## Starting design

The target was ribose 1,5-bisphosphate phosphokinase PhnN from Pseudomonadota, an enzyme that phosphorylates ribose 1,5-bisphosphate. The binder was a 70-residue helical minibinder.

Target sequence: MADKTGTLWYVMGPSGAGKDSLLAYARQRLPGGVMFAHRYITRPADAGGENHVALSREEFDAREAGGCFALVWRRHGLAYGLGVETELWLGQGMDVVVNGSRSSLPLAMARFPTLRPLWITASPEVLAVRLRQRARECGEVIERRLAEAASFAPPAGCEVLVNDGALAQAGDTLLRWLRGGRRVC
Starting design: SNLALEEVFNELKKIMYPDDVEEIKKELESMSIKEIIEKLFDIGIAIYEDFPGDAPKFAKAFNAFVKEYQ

Co-folded model of the target and the binder:
């Protein structure tokens, strides 16, 4: 058993930055001792591409009342939870990676002393190309708001990974960070 | 409630539980068209940020609705 609490990698980033692809790349290549935490969400299990733990609203509320979540946040009729098993894994010395939310980052930092916030982004030039392509597909209203969101600065103290090139290039950088590679100099 | 707006709700039902979509519809009943568009825009941003694979079809339906009022 490790003598220290593991690191919680709280991964955030704007739409268009390729966060889910980079996390999938890293998950397939990590050694033992790193867990990917799956969020509990009040949405159907077969919706979308995230492998989340689907709960009914009633079950989510019961688990929240029973103290089963280390972190809870809500957005537009959806509830999200990070389970207390994350605290157990960290206490056993495992590192944990979670698909996080910038809106809940202050609460997460207060709850998890070993949290390291990670911002996955792309250069303004790459984001503009990706957003122009999406504007042709989705319409101007949504894409204008997304262009504004893509220019958001990372939260203070956040490690920033720029995903401009090949998936493997950014993915290998992410793997080095998850293994502590930035401090190996 | 027109066909374009109903299509927006049909896309939301692919993302959220039907009862939660009905709660959103109920909230919108008391809003002006401008307020409805703003609320749906905020929901669309949340979908794009949290569930990007679902976003294109929702955005297409939403844009069609918005165009009827431009």
């Amino acid at each position: 058993m490790a003598d220290k609490t593991g690191t919680l990698w709280y991964v955030m980033g704007p739409s268009g930055a390729g966060k889910d692809s980079l996390l999938a790349y890293a998950r397939q290549r990590l050694p033992g001792g790193v867990m990917f935490a799956h969020r509990y969400i009040t949405r159907p299990a077969d919706a979308g591409g995230e492998n989340h733990v689907a709960l009914s609203r009633e079950e989510f509320d019961a688990r929240e009342a029973g103290g089963c979540f280390a972190l809870v946040w809500r957005r537009h009729g959806l509830a999200y939870g990070l389970g207390v098993e994350t605290e157990l894994w960290l206490g056993q010395g495992m590192d944990v990676v979670v698909n996080g939310s910038r809106s809940s980052l202050p609460l997460a930092m207060a709850r998890f002393p070993t949290l390291r916030p990670l911002w996955i982004t792309a250069s303004p030039e790459v984001l503009a190309v990706r957003l122009r392509q999406r504007a042709r597909e989705c319409g101007e209203v949504i894409e204008r708001r997304l262009a504004e969101a893509a220019s958001f600065a990372p939260p203070a103290g956040c490690e920033v990974l720029v995903n401009d090139g090949a998936l493997a290039q950014a993915g290998d950088t992410l793997l080095r960070w998850l293994r502590g590679g930035r401090r190996v100099c | 409630s027109n066909l374009a707006l109903e299509e927006v709700f049909n896309e939301l039902k692919k993302i959220m539980y039907p009862d939660d979509v009905e709660e959103i519809k109920k909230e919108l009943e008391s809003m002006s068209i401008k307020e409805i568009i703003e609320k749906l825009f905020d929901i669309g941003i949340a979908i794009y940020e949290d569930f990007p694979g679902d976003a294109p079809k929702f955005a297409k339906a939403f844009n069609a609705f918005v165009k009827e009022y431009q």

All structures and binding effects described here were computed with a predictive model; none was measured.

In the modelled complex, the binder's Y17, in a loop, sat among target residues T42, R43, P44, L55 and S56, while the backbone of binder I15 hydrogen-bonded to target R43. Acidic binder residues faced target arginines: D20 and E23 paired with R57, E49 and D50 with R75, and D54 with R43. On helix 3, F41 lay against target I142 and R145, and Y48 against S15, R134 and L146. F51 covered R43, L78 and Y80, and F62 on helix 4 reached I142. Each mutant below was compared with the template, meaning the best design so far.

## Mutant 1: Y17→D

The substitution Y17→D is expected to reduce affinity strongly, so the template was kept. Y17 had filled a loop-lined site formed by T42, R43, P44, L55 and S56, and its side chain had hydrogen-bonded to the backbone of R43 and L55. With D17 the model gave no reliable placement, so its new contacts are unknown. A likely reason is that a small, charged side chain cannot replace the broad aromatic surface of tyrosine.

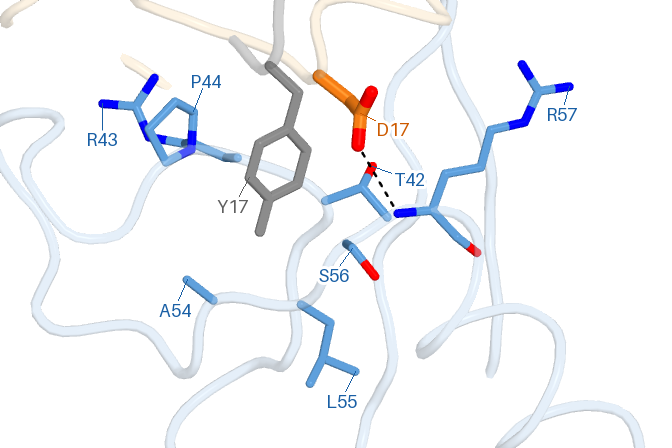
Close-up of Y17→D, with the old side chain gray, the new one orange and target residues, including T42, R43, P44 and L55, blue. Each close-up shows one of several predicted models, with close polar atoms joined by dashes; the text goes by what most predictions agree on, which may be fewer bonds.

## Mutant 2: E49→V/D54→E

For E49→V/D54→E together, the predicted effect is strongly negative, and neither substitution was carried forward. In the template, helix 3 residue E49 formed a salt bridge with target R75, and helix 4 residue D54 formed one with R43. The mutant's pose was too uncertain to read. Valine has no charge to offer R75, which may have contributed, whereas D54→E kept the negative charge. The pair alone cannot divide the blame.

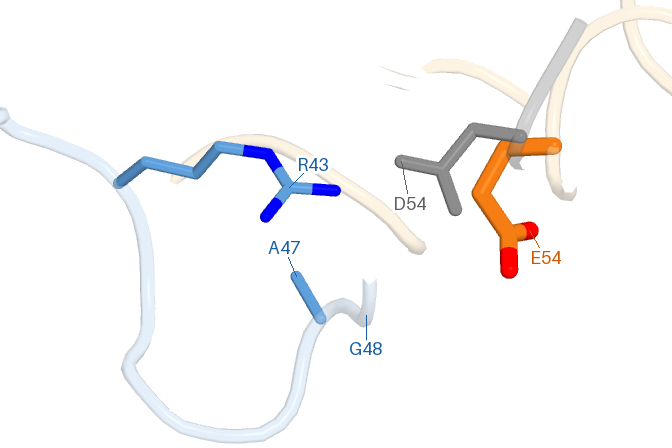
Close-up of D54→E near target residues R43, A47 and G48.

## Mutant 3: A46→G/P56→L

The double substitution A46→G/P56→L is expected to reduce affinity by a large margin; the template stood. A46 had rested against target R75 from helix 3, and P56 against C138 from helix 4. No trustworthy pose was available for the mutant. Glycine removes the small contact surface of A46 and tends to loosen helices, a possible cause, but the effect of P56→L could not be separated from it.

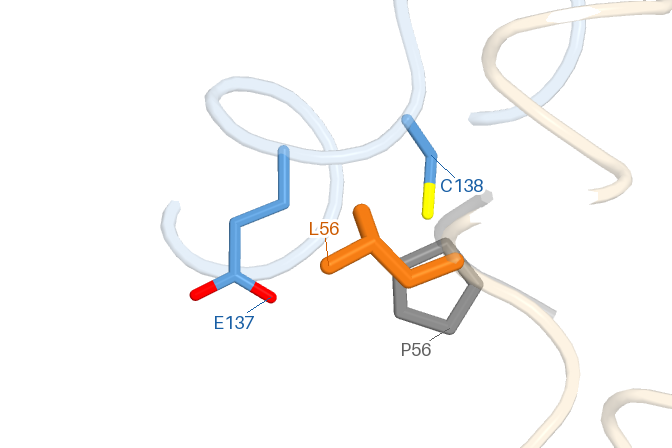
Close-up of P56→L near target residues E137 and C138.

## Mutant 4: E49→M/P56→Y

E49→M/P56→Y also carried a strongly negative predicted effect, leaving the template in place. The starting contacts were the salt bridge from E49 to target R75 and the contact of P56 with C138. The model was again unsure where the mutant sat. Methionine is uncharged and could not have kept the salt bridge, which plausibly mattered, though the much larger side chain at position 56 may have contributed too.

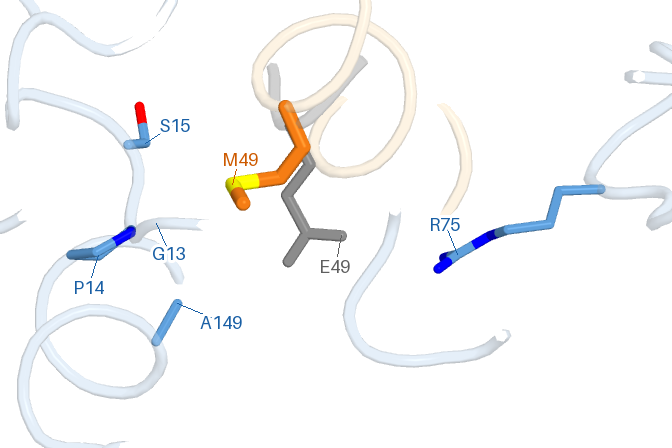
Close-up of E49→M with target residues S15, R75 and A149 among those drawn.

## Mutant 5: F51→W

Affinity is expected to fall sharply with F51→W, and the template did not change. F51, in the loop between helices 3 and 4, had lain against target R43, L78 and Y80. Tryptophan is also aromatic, yet the mutant had no dependable pose. Its greater bulk may not fit the space that phenylalanine occupied, but without a clear pose this remains a guess.

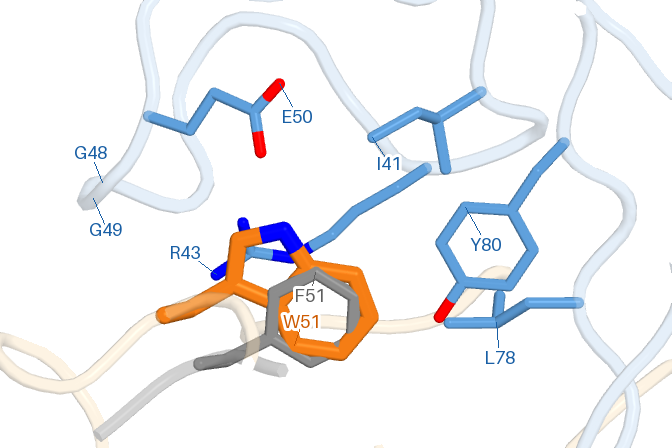
Close-up of F51→W near target residues R43, L78 and Y80.

## Mutant 6: P52→K/D54→L

The predicted effect of P52→K/D54→L is negative and large, so both substitutions were dropped. P52 had made only marginal contact with target D20, and K52 gained a salt bridge with E137. L54, however, replaced the salt bridge to R43 with a contact on G48. The binder also moved: the I15 backbone bond to R43, the Y17 bond to the R43 backbone and the A46 contact with R75 all disappeared. Losing the negative charge beside R43 probably hurt, although the two substitutions were not tested apart.

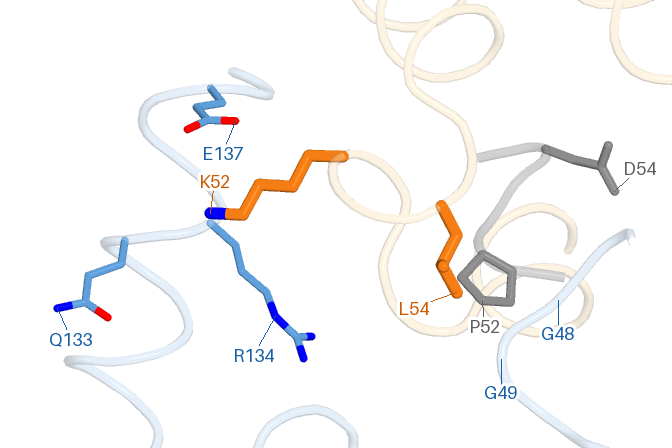
Close-up of P52→K/D54→L near target residues G48, R134 and E137, with the old binder laid onto the new pose.

## Mutant 7: I43→A/P52→T

I43→A/P52→T is expected to reduce affinity greatly, and the template was retained. A43 still touched target H76, as I43 had, while position 52 went from a marginal contact with D20 to an equally marginal one with R134. The larger change was elsewhere, in a shifted pose that lost the I15 and Y17 bonds to R43 and the A46 contact with R75. Alanine's smaller nonpolar surface may have weakened the anchoring of helix 3, but P52→T could equally have contributed.

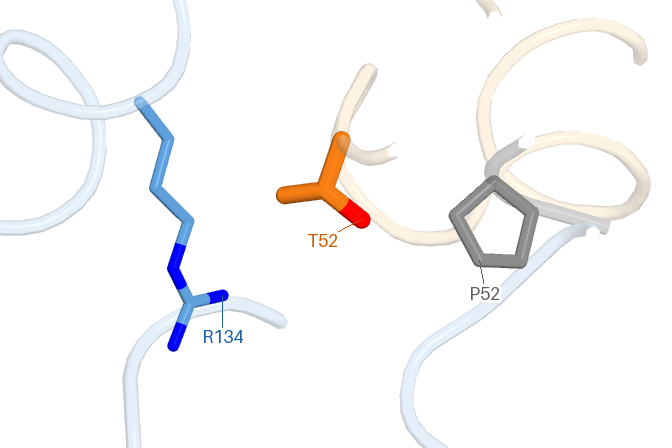
Close-up of P52→T near target residue R134, with the old binder laid onto the new pose.

## Mutant 8: A46→N/Y48→L

With A46→N/Y48→L, a large loss of affinity is predicted, and the template remained. N46 looked favorable on its own, adding hydrogen bonds to target R75 and Y80 and a contact with H76. L48 kept only L146, whereas Y48 had also touched S15 and R134 and hydrogen-bonded to E143. Leucine lacks both the ring and the hydroxyl of tyrosine, which probably explains part of the loss. The Y17 bond to the R43 backbone was missing as well.

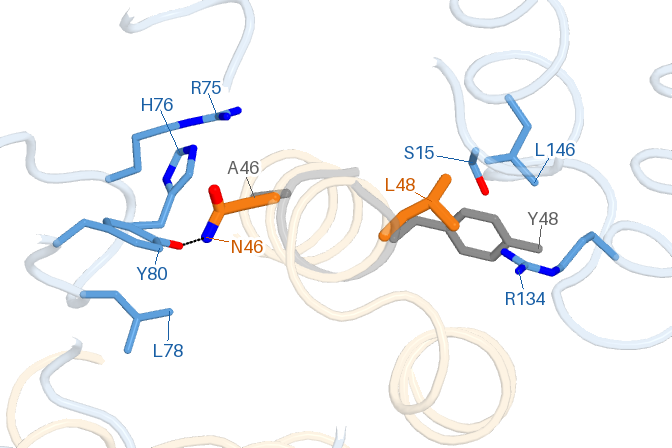
Close-up of A46→N/Y48→L with target residues R75, H76, R134 and L146 among those drawn.

## Mutant 9: I15→L/E49→K

The pair I15→L/E49→K is expected to reduce affinity strongly; neither change was kept. I15 had contributed a backbone hydrogen bond to target R43, and E49 a salt bridge to R75. The model could not place the mutant with confidence. Lysine at 49 would set a positive charge near the positive R75, a plausible source of repulsion, but the share due to I15→L is unknown.

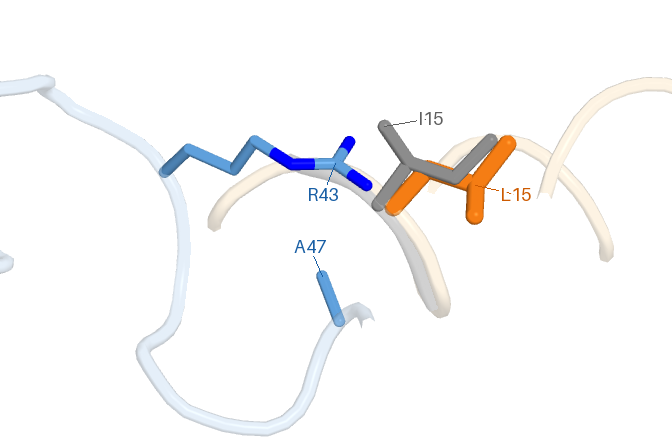
Close-up of I15→L near target residues R43 and A47.

## Mutant 10: D54→E

D54→E, now tested alone, had a negligible predicted effect, and the template was left as it was. The salt bridge between D54 and target R43 gave way to slight contacts with R43, A47, G48 and G49, and Y17 lost its bond to the R43 backbone. Keeping the negative charge may have softened the cost. The result also suggests that E49→V caused most of the loss in E49→V/D54→E, unless the two interacted.

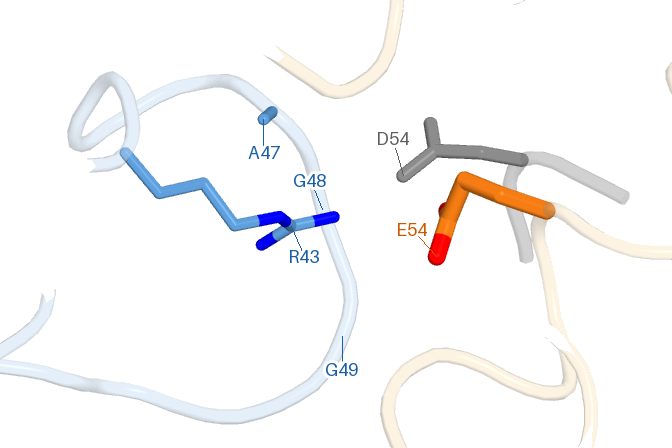
Close-up of D54→E near target residues R43, A47, G48 and G49.

## Mutant 11: F41→I/D50→H

The predicted effect of F41→I/D50→H is strongly negative, so the template was not replaced. F41 had contacted target I142 and R145. D50 had paired with R75 and also contacted and hydrogen-bonded to Y80. No clear pose emerged for the mutant. Histidine lacks the firm negative charge that suited R75, a reasonable explanation, yet the loss of the aromatic ring at 41 cannot be ruled out.

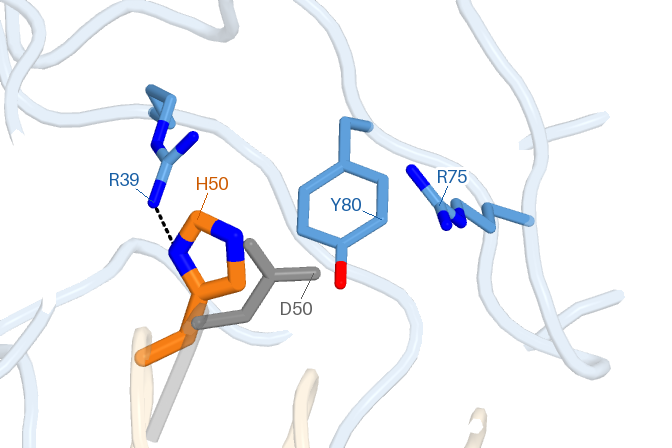
Close-up of D50→H near target residues R39, R75 and Y80.

## Mutant 12: F41→E/D54→E

F41→E/D54→E is expected to enhance affinity, and the double mutant became the new template. E41 exchanged the contact with target I142 for one with V141, and it added a salt bridge to R145. E54 held its salt bridge to R43, touched G48 and hydrogen-bonded to the backbone of G49. Nearby, I45 and Y48 now reached I142, and Y48 also reached C138, while Y48 lost S15 and Y17 lost the R43 backbone bond. Because D54→E alone had changed little, the new opposite-charge pairing at R145 is the likelier source of the gain, though a joint effect remains possible.

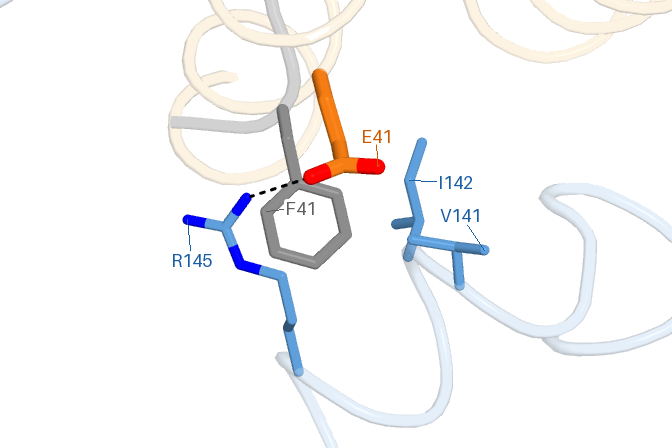
Close-up of F41→E near target residues V141, I142 and R145.

## Mutant 13: D50→N

On the new template, D50→N is expected to reduce affinity, and it was not carried forward. N50 stayed against target Y80 but lost both the hydrogen bond to it and the salt bridge to R75, gaining a hydrogen bond to R39. N63 also gave up its bond to the C138 backbone for a contact with G139. Asparagine is close to aspartate in size but neutral, so the missing charge is the probable reason.

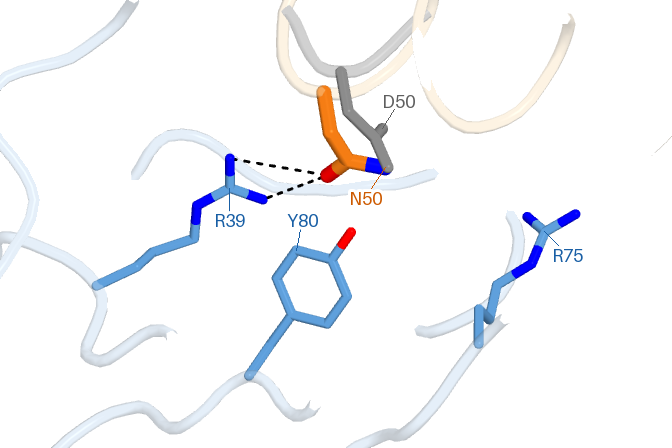
Close-up of D50→N near target residues R39, R75 and Y80.

## Mutant 14: F62→L/N63→E

F62→L/N63→E carried a negative predicted effect, and the template was unchanged. L62 still covered target I142. E63 swapped the bond to the C138 backbone for one to the V141 backbone and touched G139 and V141, but it came close to the like-charged E140. A59 and V66 gained contacts with I142 and V141, respectively, while I45 lost I142. Repulsion from E140 may have outweighed these gains, although F62→L was not tested separately.

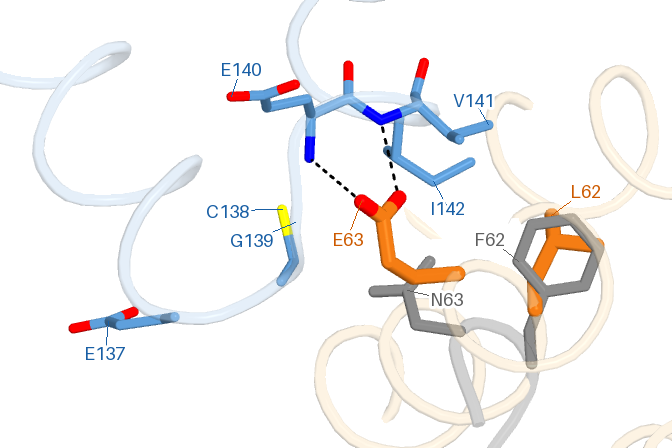
Close-up of F62→L/N63→E with target residues C138, E140, V141 and I142 among those drawn.

## Mutant 15: I15→V

Shortening the side chain by one carbon, I15→V is nonetheless expected to reduce affinity greatly, and the template was kept. The backbone hydrogen bond from position 15 to target R43 was lost, leaving slight contacts with R43, P44, A47 and L78. F51 also came away from Y80, and E54 lost its bond to the G49 backbone. Valine's smaller bulk may have let this region settle differently.

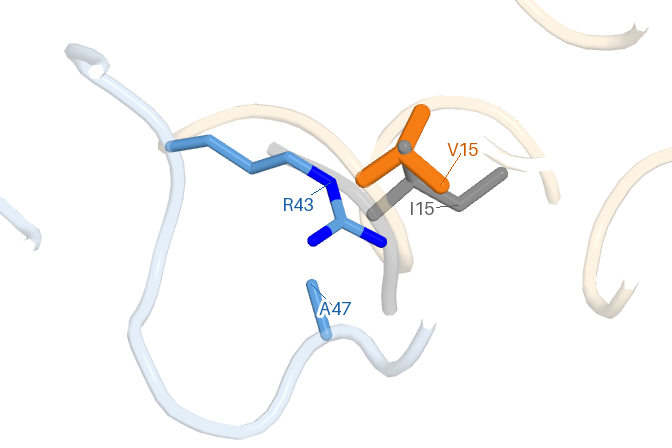
Close-up of I15→V near target residues R43 and A47.

## Mutant 16: Y17→D

Repeated on the newer template, Y17→D again had a strongly negative predicted effect and was not retained. Y17 still lay among target T42, R43, P44, L55 and S56, now with its side chain bonded only to the L55 backbone. As before, the mutant's placement was unresolved. Loss of the aromatic surface remains the simplest explanation.

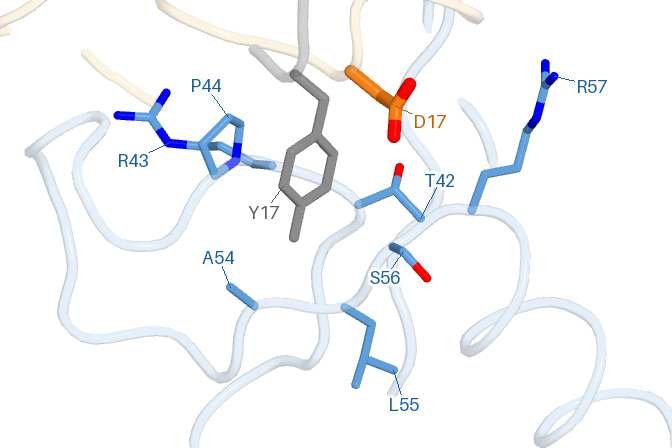
Close-up of Y17→D on the later template, near target residues T42, R43, P44 and L55.

## Mutant 17: A46→M

A46→M is expected to enhance affinity, and it was carried into the template. A46 had touched only target R75; M46 covered R75, H76 and L78. No other listed contact changed. The longer, flexible, nonpolar side chain probably gained by covering more of this strand and the adjoining loop.

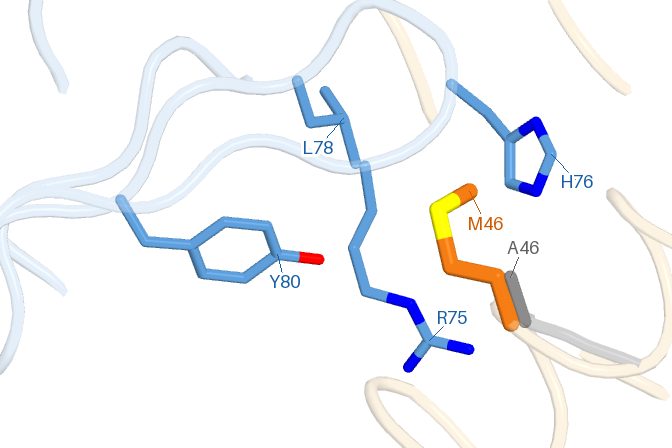
Close-up of A46→M near target residues R75, H76, L78 and Y80.

## Mutant 18: I43→Y

A large reduction in affinity is predicted for I43→Y, so the template stayed as it was. Y43 kept the contact with target H76, and the only listed loss was that of I45 with I142. These contacts do not account for so large an effect. The bulk of tyrosine may be poorly tolerated here, but that is uncertain.

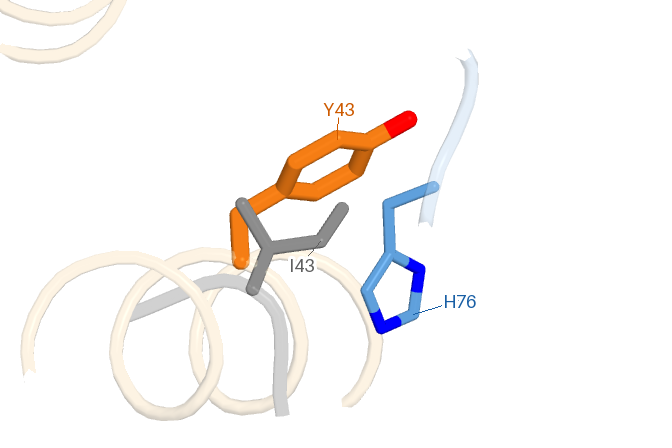
Close-up of I43→Y near target residue H76.

## Final design

The best design overall was the template carrying F41→E/D54→E and A46→M. Its affinity is predicted to be far better than that of the starting design, and its modelled pose was confident.

Final design: SNLALEEVFNELKKIMYPDDVEEIKKELESMSIKEIIEKLEDIGIMIYEDFPGEAPKFAKAFNAFVKEYQ

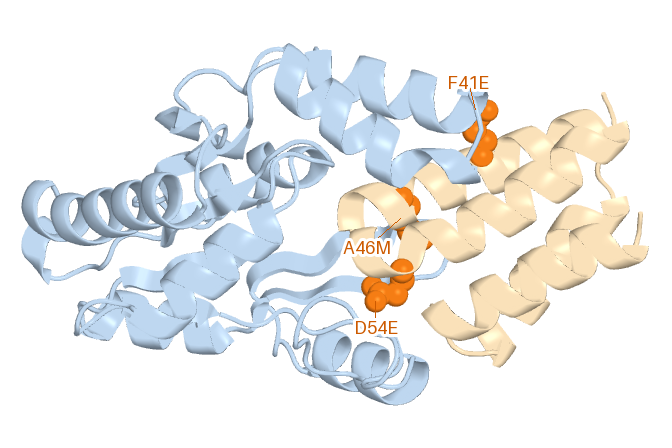
The whole final complex, with the target pale blue, the binder pale orange and the side chains that differ from the start shown as orange spheres.

## What this target wants from a binder

The predictions favor an aromatic anchor in the target's loop site around T42, R43, P44, L55 and S56. Tyrosine at binder position 17 filled it, and aspartate failed there on two templates. Beside it, isoleucine at 15 should stay: valine alone was strongly unfavorable, and leucine failed in a pair.

The target's arginines call for acidic partners. At position 50, facing R75, aspartate was preferred to neutral asparagine. Its neighbor E49 also looks important, since valine, methionine and lysine all accompanied large losses, though always within pairs. Near R43, position 54 accepted either aspartate or glutamate, while leucine appeared only in a poor pair. Glutamate at 41, facing R145, is the likely source of one gain. D20 and E23, which pair with R57, were never varied.

Nonpolar surface suits the stretch from R75 to L78, where methionine at 46 performed best. Isoleucine at 43 is worth keeping, as tyrosine alone was strongly unfavorable and alanine failed in a pair. Phenylalanine at 51 should not be enlarged to tryptophan. Tyrosine at 48 appears useful, but its replacement was tested only alongside another change.

On helix 4, the safest course is to leave P52, P56, F62 and N63 alone, because every pair that altered them was unfavorable, even though no single culprit was isolated. In particular, an added negative charge near the target's E140 is best avoided.